# Designing an antibody against a bacterial imine deaminase

An aspartate sits in a surface loop of our target, a bacterial reactive intermediate/imine deaminase, offering a negative charge to both chains of an antibody Fv. Everything said here about structures and binding outcomes comes from computational prediction rather than measurement.

Target sequence: MSKLPKPIGPYSVFREAGDLVFVSGQIPIDIETGDIVSDTIEGQAKQVMENIKLILDEVGVDFNAIVKTTCFLQDLEHFNTFNDIYGSYFTDKTPARSAFQVAKLPKGALLEVEFIIHK

Starting antibody: VH: EVQLVQSGAEVKKPGSSVKVSCKASGGNFRRLSISWVRQAPGQGLEWMGAIYPRFDITNYAQKFQGRVTITADESTSTAYMELSSLRSEDTAVYYCARLIGVSGKGGYWGQGTLVTVSS VL: NFMLTQPHSVSESPGKTVTISCTRSSGDISVNFVQWYQQRPGSAPTTVIYESSKRPSGVPDRFSGSIDSSSNSASLTISGLKTEDEADYYCQSYDSKSSHRIFGGGTKLTVL

Predicted structure:
């Protein structure tokens, strides 16, 4: 029914401030169940980017409107695989990006991506 | 509730192949990550590989790379594991399982399929 | 891949408490969730602990899981042992580098 998961705590899926939209980090979950949907970085990265696409559709923009991403990886040895999948979603301009390794992510996810949209 | 039901026991000769099926019911098959795990007589559990059907992404344990093929048929909600070039040490019970934790349930296992490799 | 090492066997009397260890050879045990599976003779494994410390519905609360970062290990603790707890127990975790599922060697629990 809902395209996006409801917040389970004191946060919003996204907040608008003028022409900018600040979007909470996305993890590779099934929107309906909230469960992680794949064993691999390939599957999880694809799922994260598809979840981002759902949010872009909700805001009424495409991937070209993303101006900044922050990419949290459980293991930087996944970077090249993540990078190939991530890059395939951008057709014109790529956003500014930070990417780094973290100790742990929610639900044992391999990655999380937050982003900023300029309408 | 997701259930995993496997095909029946098989007796095979060395050098041949076996294909074991795993039918899922009660869930969204496309979004189930299904692993294959085997257990030789008197031995422990050994992970062979997994598939995520939505993106048709497979991942194989190094030991089985080149001999195992894991596939999925969405129309029948069935995953398959094929092991080629069988040897007597491949005699084992083969399980399909979902090993990613599901909130409130943990993972779940098929009933197992005995494959006997003998001359 | 890292390895998970379990004792080969443990035994204890009914009503007592047993702890089964699961030690990770490299990398930090706390980074990836640990599951515990129970396997009775002739049966498929069943989950008794997931996400390192959570119990599935229907698993008695006398089963508990924990992580000890200082020894780089996970533990399954079974209190109030019953004869039906006699089984093989496997820990399982995830190797982020390979995207592989790693099982411990298994522990045979005998209830005497």
């Amino acid at each position: 029914m809902s395209k996006l998961p409801k917040p389970i705590g004191p946060y919003s899926v996204f907040r608008e401030a003028g022409d900018l939209v600040f979007v909470s980090g996305q993890i590779p979950i099934d929107i309906e169940t909230g469960d992680i949907v794949s064993d691999t970085i390939e599957g999880q990265a694809k799922q994260v980017m598809e979840n981002i696409k759902l949010i872009l559709d909700e805001v009424g923009v495409d991937f070209n409107a993303i101006v900044k991403t922050t990419c949290f990886l459980q293991d930087l040895e996944h970077f090249n695989t993540f990078n190939d999948i991530y890059g395939s979603y951008f057709t014109d301009k790529t956003p500014a990006r930070s990417a780094f390794q973290v100790a742990k992510l929610p639900k044992g996810a391999l990655l999380e991506v937050e982003f900023i949209i300029h309408k | 509730e997701v259930q995993l039901v496997q095909s029946g026991a098989e007796v095979k000769k060395p050098g041949s192949s076996v294909k074991v099926s795993c039918k899922a019911s009660g869930g969204n098959f496309r979004r189930l990550s299904i692993s294959w795990v085997r257990q030789a007589p008197g031995q422990g559990l050994e992970w062979m590989g997994a598939i995520y059907p939505r993106f048709d992404i497979t991942n194989y344990a190094q030991k089985f790379q080149g001999r195992v093929t894991i596939t999925a048929d969405e129309s029948t909600s069935t995953a398959y594991m094929e092991l080629s070039s069988l040897r007597s040490e491949d005699t084992a019970v083969y399980y399909c399982a979902r090993l990613i934790g599901v909130s409130g349930k943990g993972g779940y296992w098929g009933q197992g399929t005995l494959v006997t490799v003998s001359s | 891949n890292f390895m998970l090492t379990q004792p080969h066997s443990v035994s204890e009397s009914p009503g007592k408490t047993v702890t089964i260890s699961c030690t990770r050879s490299s990398g930090d045990i706390s980074v990836n969730f640990v599951q515990w599976y129970q396997q009775r003779p002739g049966s498929a494994p069943t989950t008794v602990i997931y996400e390192s410390s959570k119990r599935p519905s229907g698993v008695p609360d006398r089963f508990s899981g924990s992580i000890d970062s200082s020894s780089n290990s996970a533990s399954l603790t079974i209190s109030g042992l019953k004869t039906e707890d006699e089984a093989d127990y496997y820990c399982q975790s995830y190797d982020s580098k390979s995207s592989h599922r790693i099982f411990g060697g298994g522990t045979k629990l005998t209830v005497l």

Numbering runs sequentially along each chain. Antibody residues are marked heavy or light, and all others belong to the target.

That aspartate is Asp39. In the starting model it forms a salt bridge with light Arg101 and a hydrogen bond with heavy Ser33, while light Tyr94 bonds to its backbone. Nearby, the heavy chain's second binding loop lies against the target helix carrying Lys46 and Gln47.

1. How does heavy Ile57His affect recognition of the target? Result: predicted recognition suffers. The isoleucine rests against Thr40, Glu42 and Lys46, whereas the histidine design cannot be placed reliably. A polar ring may fit this spot less well than a branched hydrocarbon.

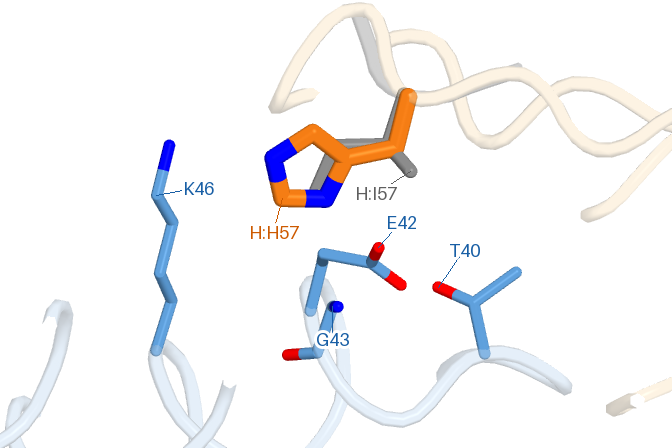
Heavy Ile57His beside Thr40, Glu42, Gly43 and Lys46, with the old side chain in gray, the new one in orange and target residues in blue. Here and below, any dashes link polar atoms that lie close in one sampled model; the discussion ignores those that don't recur across predictions.

2. If we introduce light Tyr94Lys, does binding go down? Result: yes, predicted binding drops. The tyrosine bonds to the Asp39 backbone and lies against Asp39 and Leu110. The lysine design has no trustworthy pose, but the loss suggests that a complementary charge cannot replace the ring and its hydroxyl.

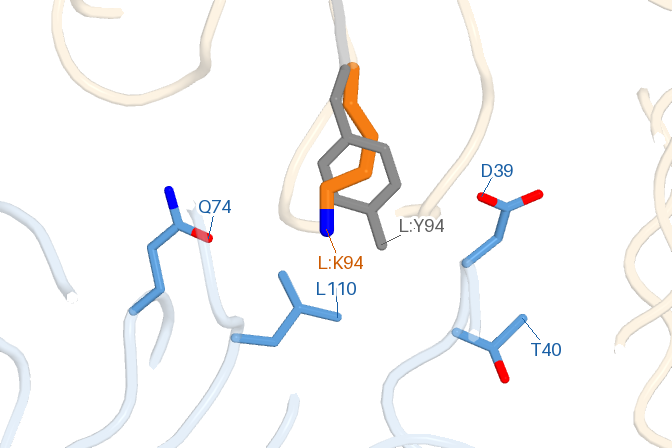
Light Tyr94Lys, laid onto the earlier pose, with Asp39, Thr40, Gln74 and Leu110.

3. Does heavy Arg54Leu + light Val31Ala strengthen or weaken the complex? Result: it weakens the modelled complex. Leucine cannot reproduce the arginine's hydrogen bond to Gln47, and alanine offers Gln74 less surface than valine does. The new pose is uncertain, and either mutation could be responsible.

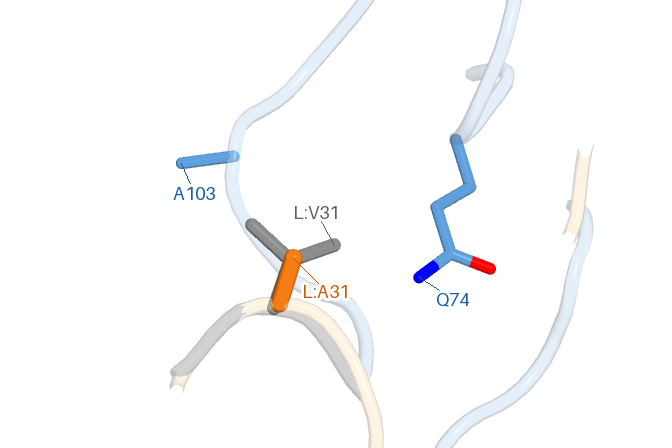
Light Val31Ala, laid onto the earlier pose, with Gln74 and Ala103.

4. What does light Arg101Thr do to recognition? Result: computed recognition suffers. The arginine pairs with Asp39, and a short, neutral threonine cannot form that salt bridge. This is the likely cost, although no dependable pose emerges to confirm it.

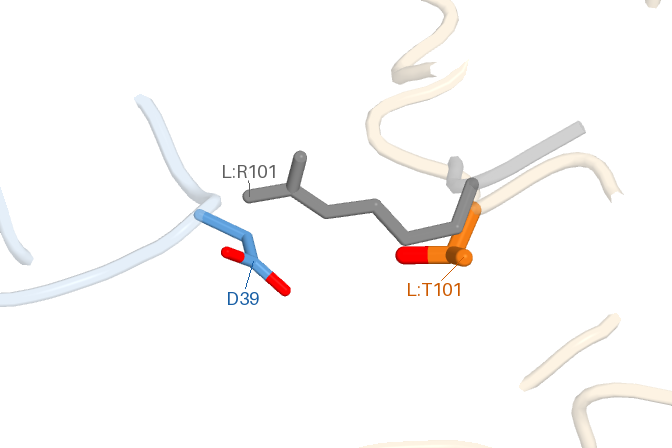
Light Arg101Thr next to Asp39.

5. Does binding fall with heavy Phe55Tyr? Result: yes, it is predicted to fall. The phenylalanine lies on the helix at Gly43, Lys46 and Gln47, where glycine's lack of a side chain lets a ring come close. An added hydroxyl may be hard to accommodate, but the tyrosine's placement is unresolved.

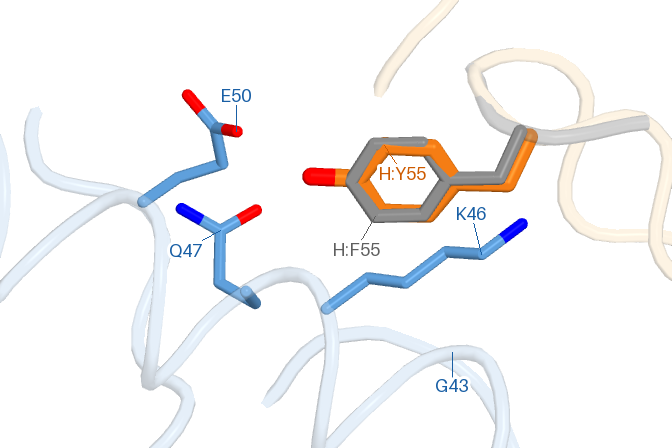
Heavy Phe55Tyr with Gly43, Lys46, Gln47 and Glu50.

6. Is the complex stronger or weaker with heavy Ser33Asp? Result: weaker, by prediction. The serine hydrogen-bonds to Asp39, and an aspartate would plausibly repel that partner instead. The model settles on no convincing pose, and the starting antibody remains the best design so far.

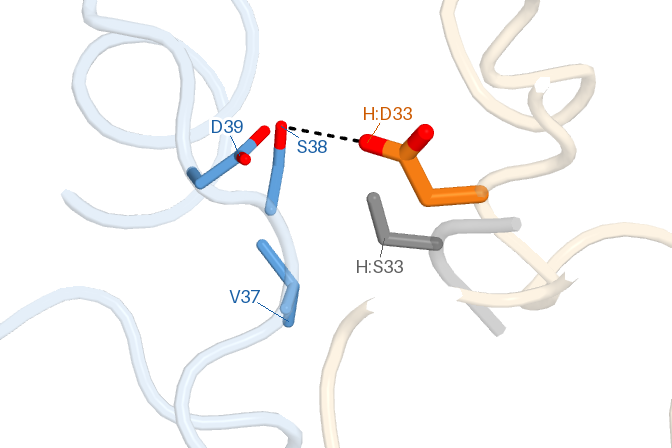
Heavy Ser33Asp with Val37, Ser38 and Asp39.

7. How does recognition respond to heavy Val102Ser? Result: predicted recognition improves. The valine only grazes Asp35. Serine bonds to the Gly34 backbone, uses its own backbone to bond to Asp35, and touches Lys107, so a small polar residue appears to suit this loop. Elsewhere, salt bridges form from heavy Arg31 to Glu32 and from heavy Arg98 to Asp35, while heavy Ser33 loses its bond to Asp39 and heavy Ile100 leaves Ser38 and Asp39. This becomes the best design so far.

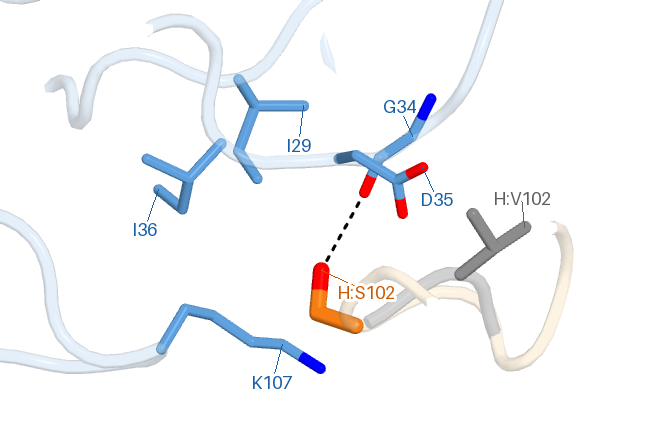
Heavy Val102Ser, with the old binder laid onto the new pose, near Ile29, Gly34, Asp35, Ile36 and Lys107.

8. If we add heavy Ser33Leu + heavy Arg54Lys, does binding go down? Result: no, predicted binding goes up. The serine has no steady partner by now, whereas leucine rests on Ser38. Lysine keeps the arginine's hydrogen bond to Gln47 and adds a salt bridge to Glu50. The gain could come from packing, charge pairing or both, and the two mutations are carried forward.

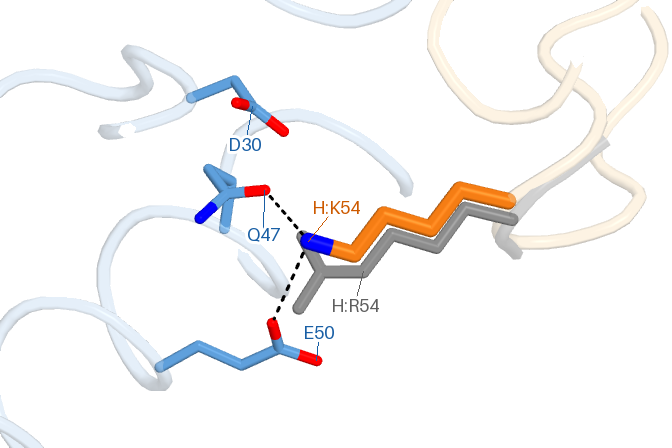
Heavy Arg54Lys with Asp30, Gln47 and Glu50.

9. Does heavy Phe55Thr + heavy Asn59His strengthen or weaken the complex? Result: it greatly weakens the predicted complex. The phenylalanine covers Gly43, Lys46, Gln47 and Glu50, and the asparagine touches Thr40. Threonine is probably too small to cover that stretch of helix, but the pose is unreliable and the histidine may share the blame.

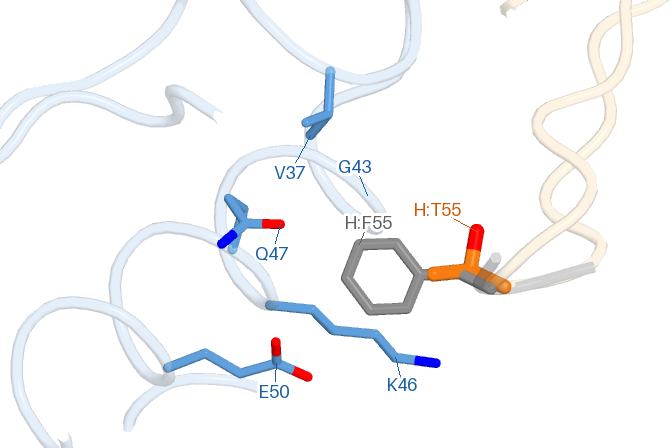
Heavy Phe55Thr, laid onto the earlier pose, with Val37, Gly43, Lys46, Gln47 and Glu50.

10. What is the effect of heavy Tyr52Thr on recognition? Result: modelled recognition suffers badly. The tyrosine lies across Val37 and Ser38. Threonine still touches Ser38 and even hydrogen-bonds to it, but loses Val37, while heavy Lys54 loses its bridge to Glu50. New contacts from heavy Leu33 to Asp39 and heavy Phe55 to Val37 apparently cannot make up for the ring.

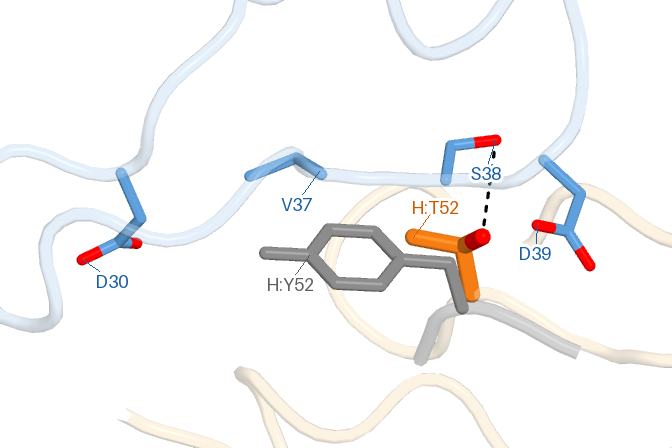
Heavy Tyr52Thr with Asp30, Val37, Ser38 and Asp39.

11. Does light Ser99Thr lower binding? Result: no, predicted binding rises. In the best design so far, the serine bonds to the Asp39 backbone, whereas threonine merely brushes Asp39, His78 and Leu110. These contacts do not explain the gain. The mutation is carried forward.

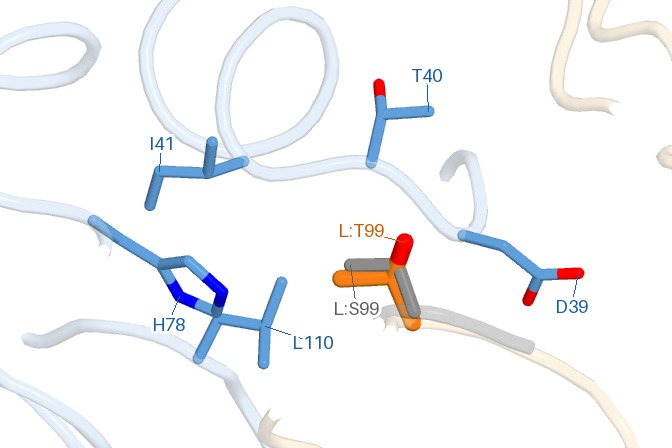
Light Ser99Thr with Asp39, Thr40, Ile41, His78 and Leu110.

12. Does light Val31Asp make the complex stronger or weaker? Result: weaker in the prediction. Both side chains skim Ala103, Lys104 and Gly108, and the aspartate gains no salt bridge to that lysine. Meanwhile, light Lys97 loses its contact with Asp75 and its backbone bond to His78, so the cost may be indirect.

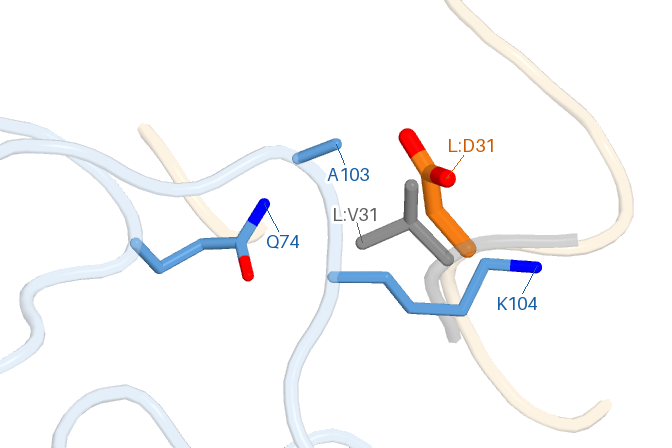
Light Val31Asp with Gln74, Ala103 and Lys104.

13. How does heavy Leu33Asp + heavy Gly101His affect recognition? Result: predicted recognition suffers. The leucine's contact with Ser38 gives way to a negative charge close to Asp39, while the histidine, like the glycine, finds no steady partner. Repulsion would fit design 6 as well, though the histidine's part cannot be separated out.

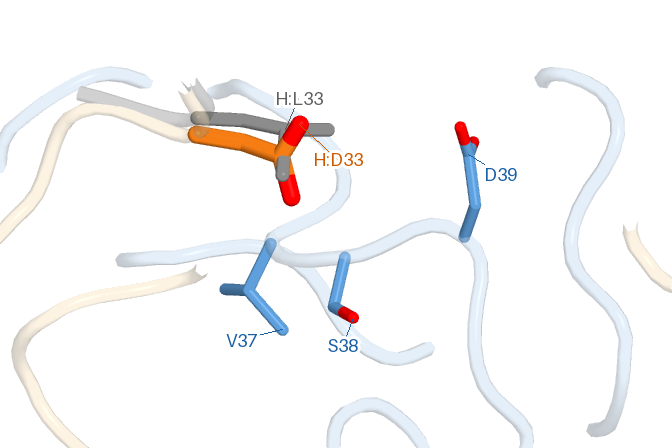
Heavy Leu33Asp with Val37, Ser38 and Asp39.

14. If we introduce light Val31Asn + light Tyr94Asn, does binding drop? Result: yes, computed binding drops. Light Asn31 settles against Ala103, but light Asn94 keeps none of the tyrosine's hold on Asp39 and Leu110, and light Lys97 loses its bridge to Glu77. The missing tyrosine is a plausible cause, as in design 2, but is not isolated here.

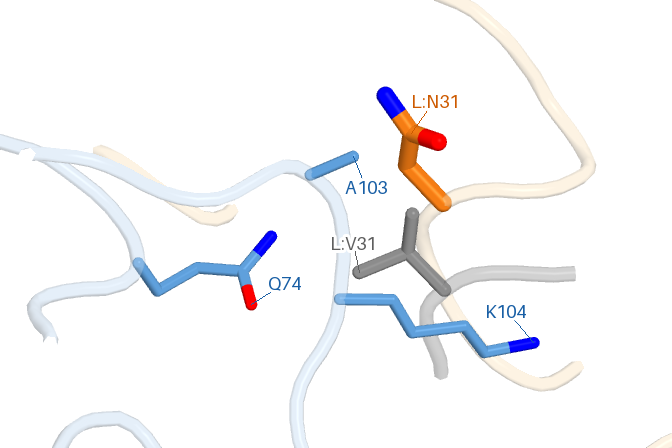
Light Val31Asn with Gln74, Ala103 and Lys104.

15. Does heavy Ala50Gly strengthen or weaken the complex? Result: it is predicted to do neither. The alanine only just reaches Asp39, and glycine makes no lasting contact, so the methyl group seems to matter little. Heavy Phe55 also slips off Glu50 at no evident cost. The alanine stays.

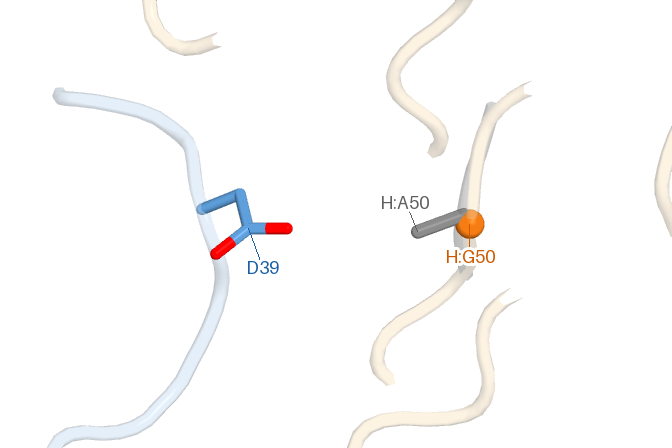
Heavy Ala50Gly near Asp39.

16. What happens to recognition with heavy Arg31Tyr + light Ser96Asp? Result: predicted recognition suffers greatly. Tyrosine still touches Asp30 but gives up the arginine's salt bridges to Asp30 and Glu32. The aspartate keeps the serine's contacts with Gln74 and His78 but sits close to Asp75. Both mutations look poorly matched to an acidic surface, and their shares of the loss are unknown.

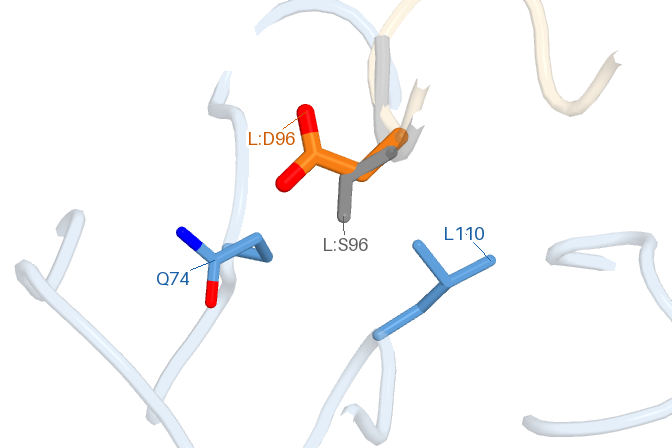
Light Ser96Asp with Gln74 and Leu110.

17. Does binding go down with heavy Tyr52Asn? Result: yes, predicted binding falls sharply. Asparagine trades the ring's packing against Val37 and Ser38 for a hydrogen bond to the Val37 backbone. The pose shifts, and the links from heavy Lys54 to Asp30 and heavy Ser102 to Asp35 break. As in design 10, a new hydrogen bond seems a poor substitute for a broad ring.

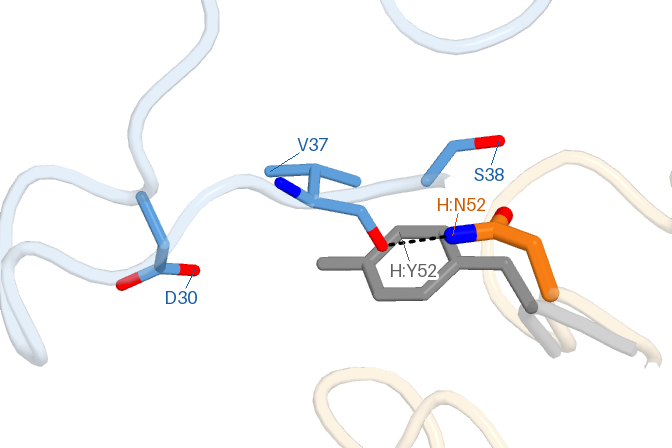
Heavy Tyr52Asn with Asp30, Val37 and Ser38.

The best design overall is design 11, which carries heavy Ser33Leu + heavy Arg54Lys + heavy Val102Ser + light Ser99Thr. It is predicted to bind far better than the starting antibody, and its interface is modelled with confidence.

Final antibody: VH: EVQLVQSGAEVKKPGSSVKVSCKASGGNFRRLLISWVRQAPGQGLEWMGAIYPKFDITNYAQKFQGRVTITADESTSTAYMELSSLRSEDTAVYYCARLIGSSGKGGYWGQGTLVTVSS VL: NFMLTQPHSVSESPGKTVTISCTRSSGDISVNFVQWYQQRPGSAPTTVIYESSKRPSGVPDRFSGSIDSSSNSASLTISGLKTEDEADYYCQSYDSKSTHRIFGGGTKLTVL

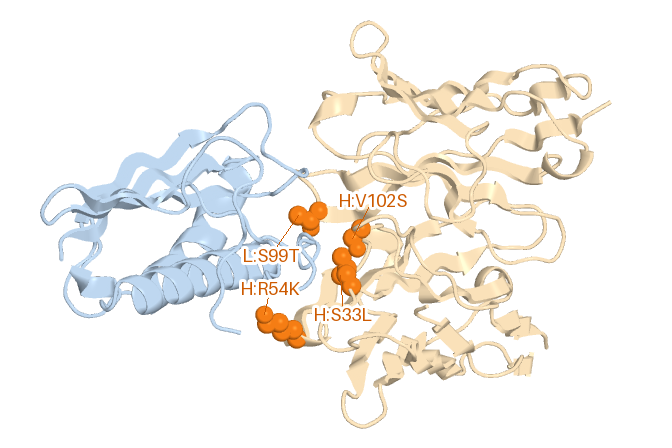
The whole final complex, with the target in pale blue, the antibody in pale orange and side chains that differ from the start as orange spheres.

So what does this target want? The predictions favor positive side chains facing its acidic ones: light Arg101 at Asp39, heavy Arg31 at Asp30 and Glu32, and heavy Lys54 at Asp30 and Glu50. Heavy Arg98 at Asp35 and light Lys97 at Glu77 follow the same pattern, though neither is tested by mutation.

They also favor aromatic rings at heavy Tyr52 over Val37 and Ser38, heavy Phe55 on the helix, and light Tyr94 against Asp39 and Leu110, along with a hydrophobic heavy Ile57 by Thr40. Small hydroxyl-bearing residues do well at heavy Ser102, beside Asp35, and at light Thr99, for reasons that remain unclear. Leucine appears to suit heavy 33, although its gain is seen only together with heavy Lys54.

The predictions argue against trading the rings for small polar residues, adding a hydroxyl to heavy Phe55, or removing the charge that pairs with Asp39. They also disfavor aspartate at heavy 33, light 31 and probably light 96, on a binder that already faces plenty of negative charge.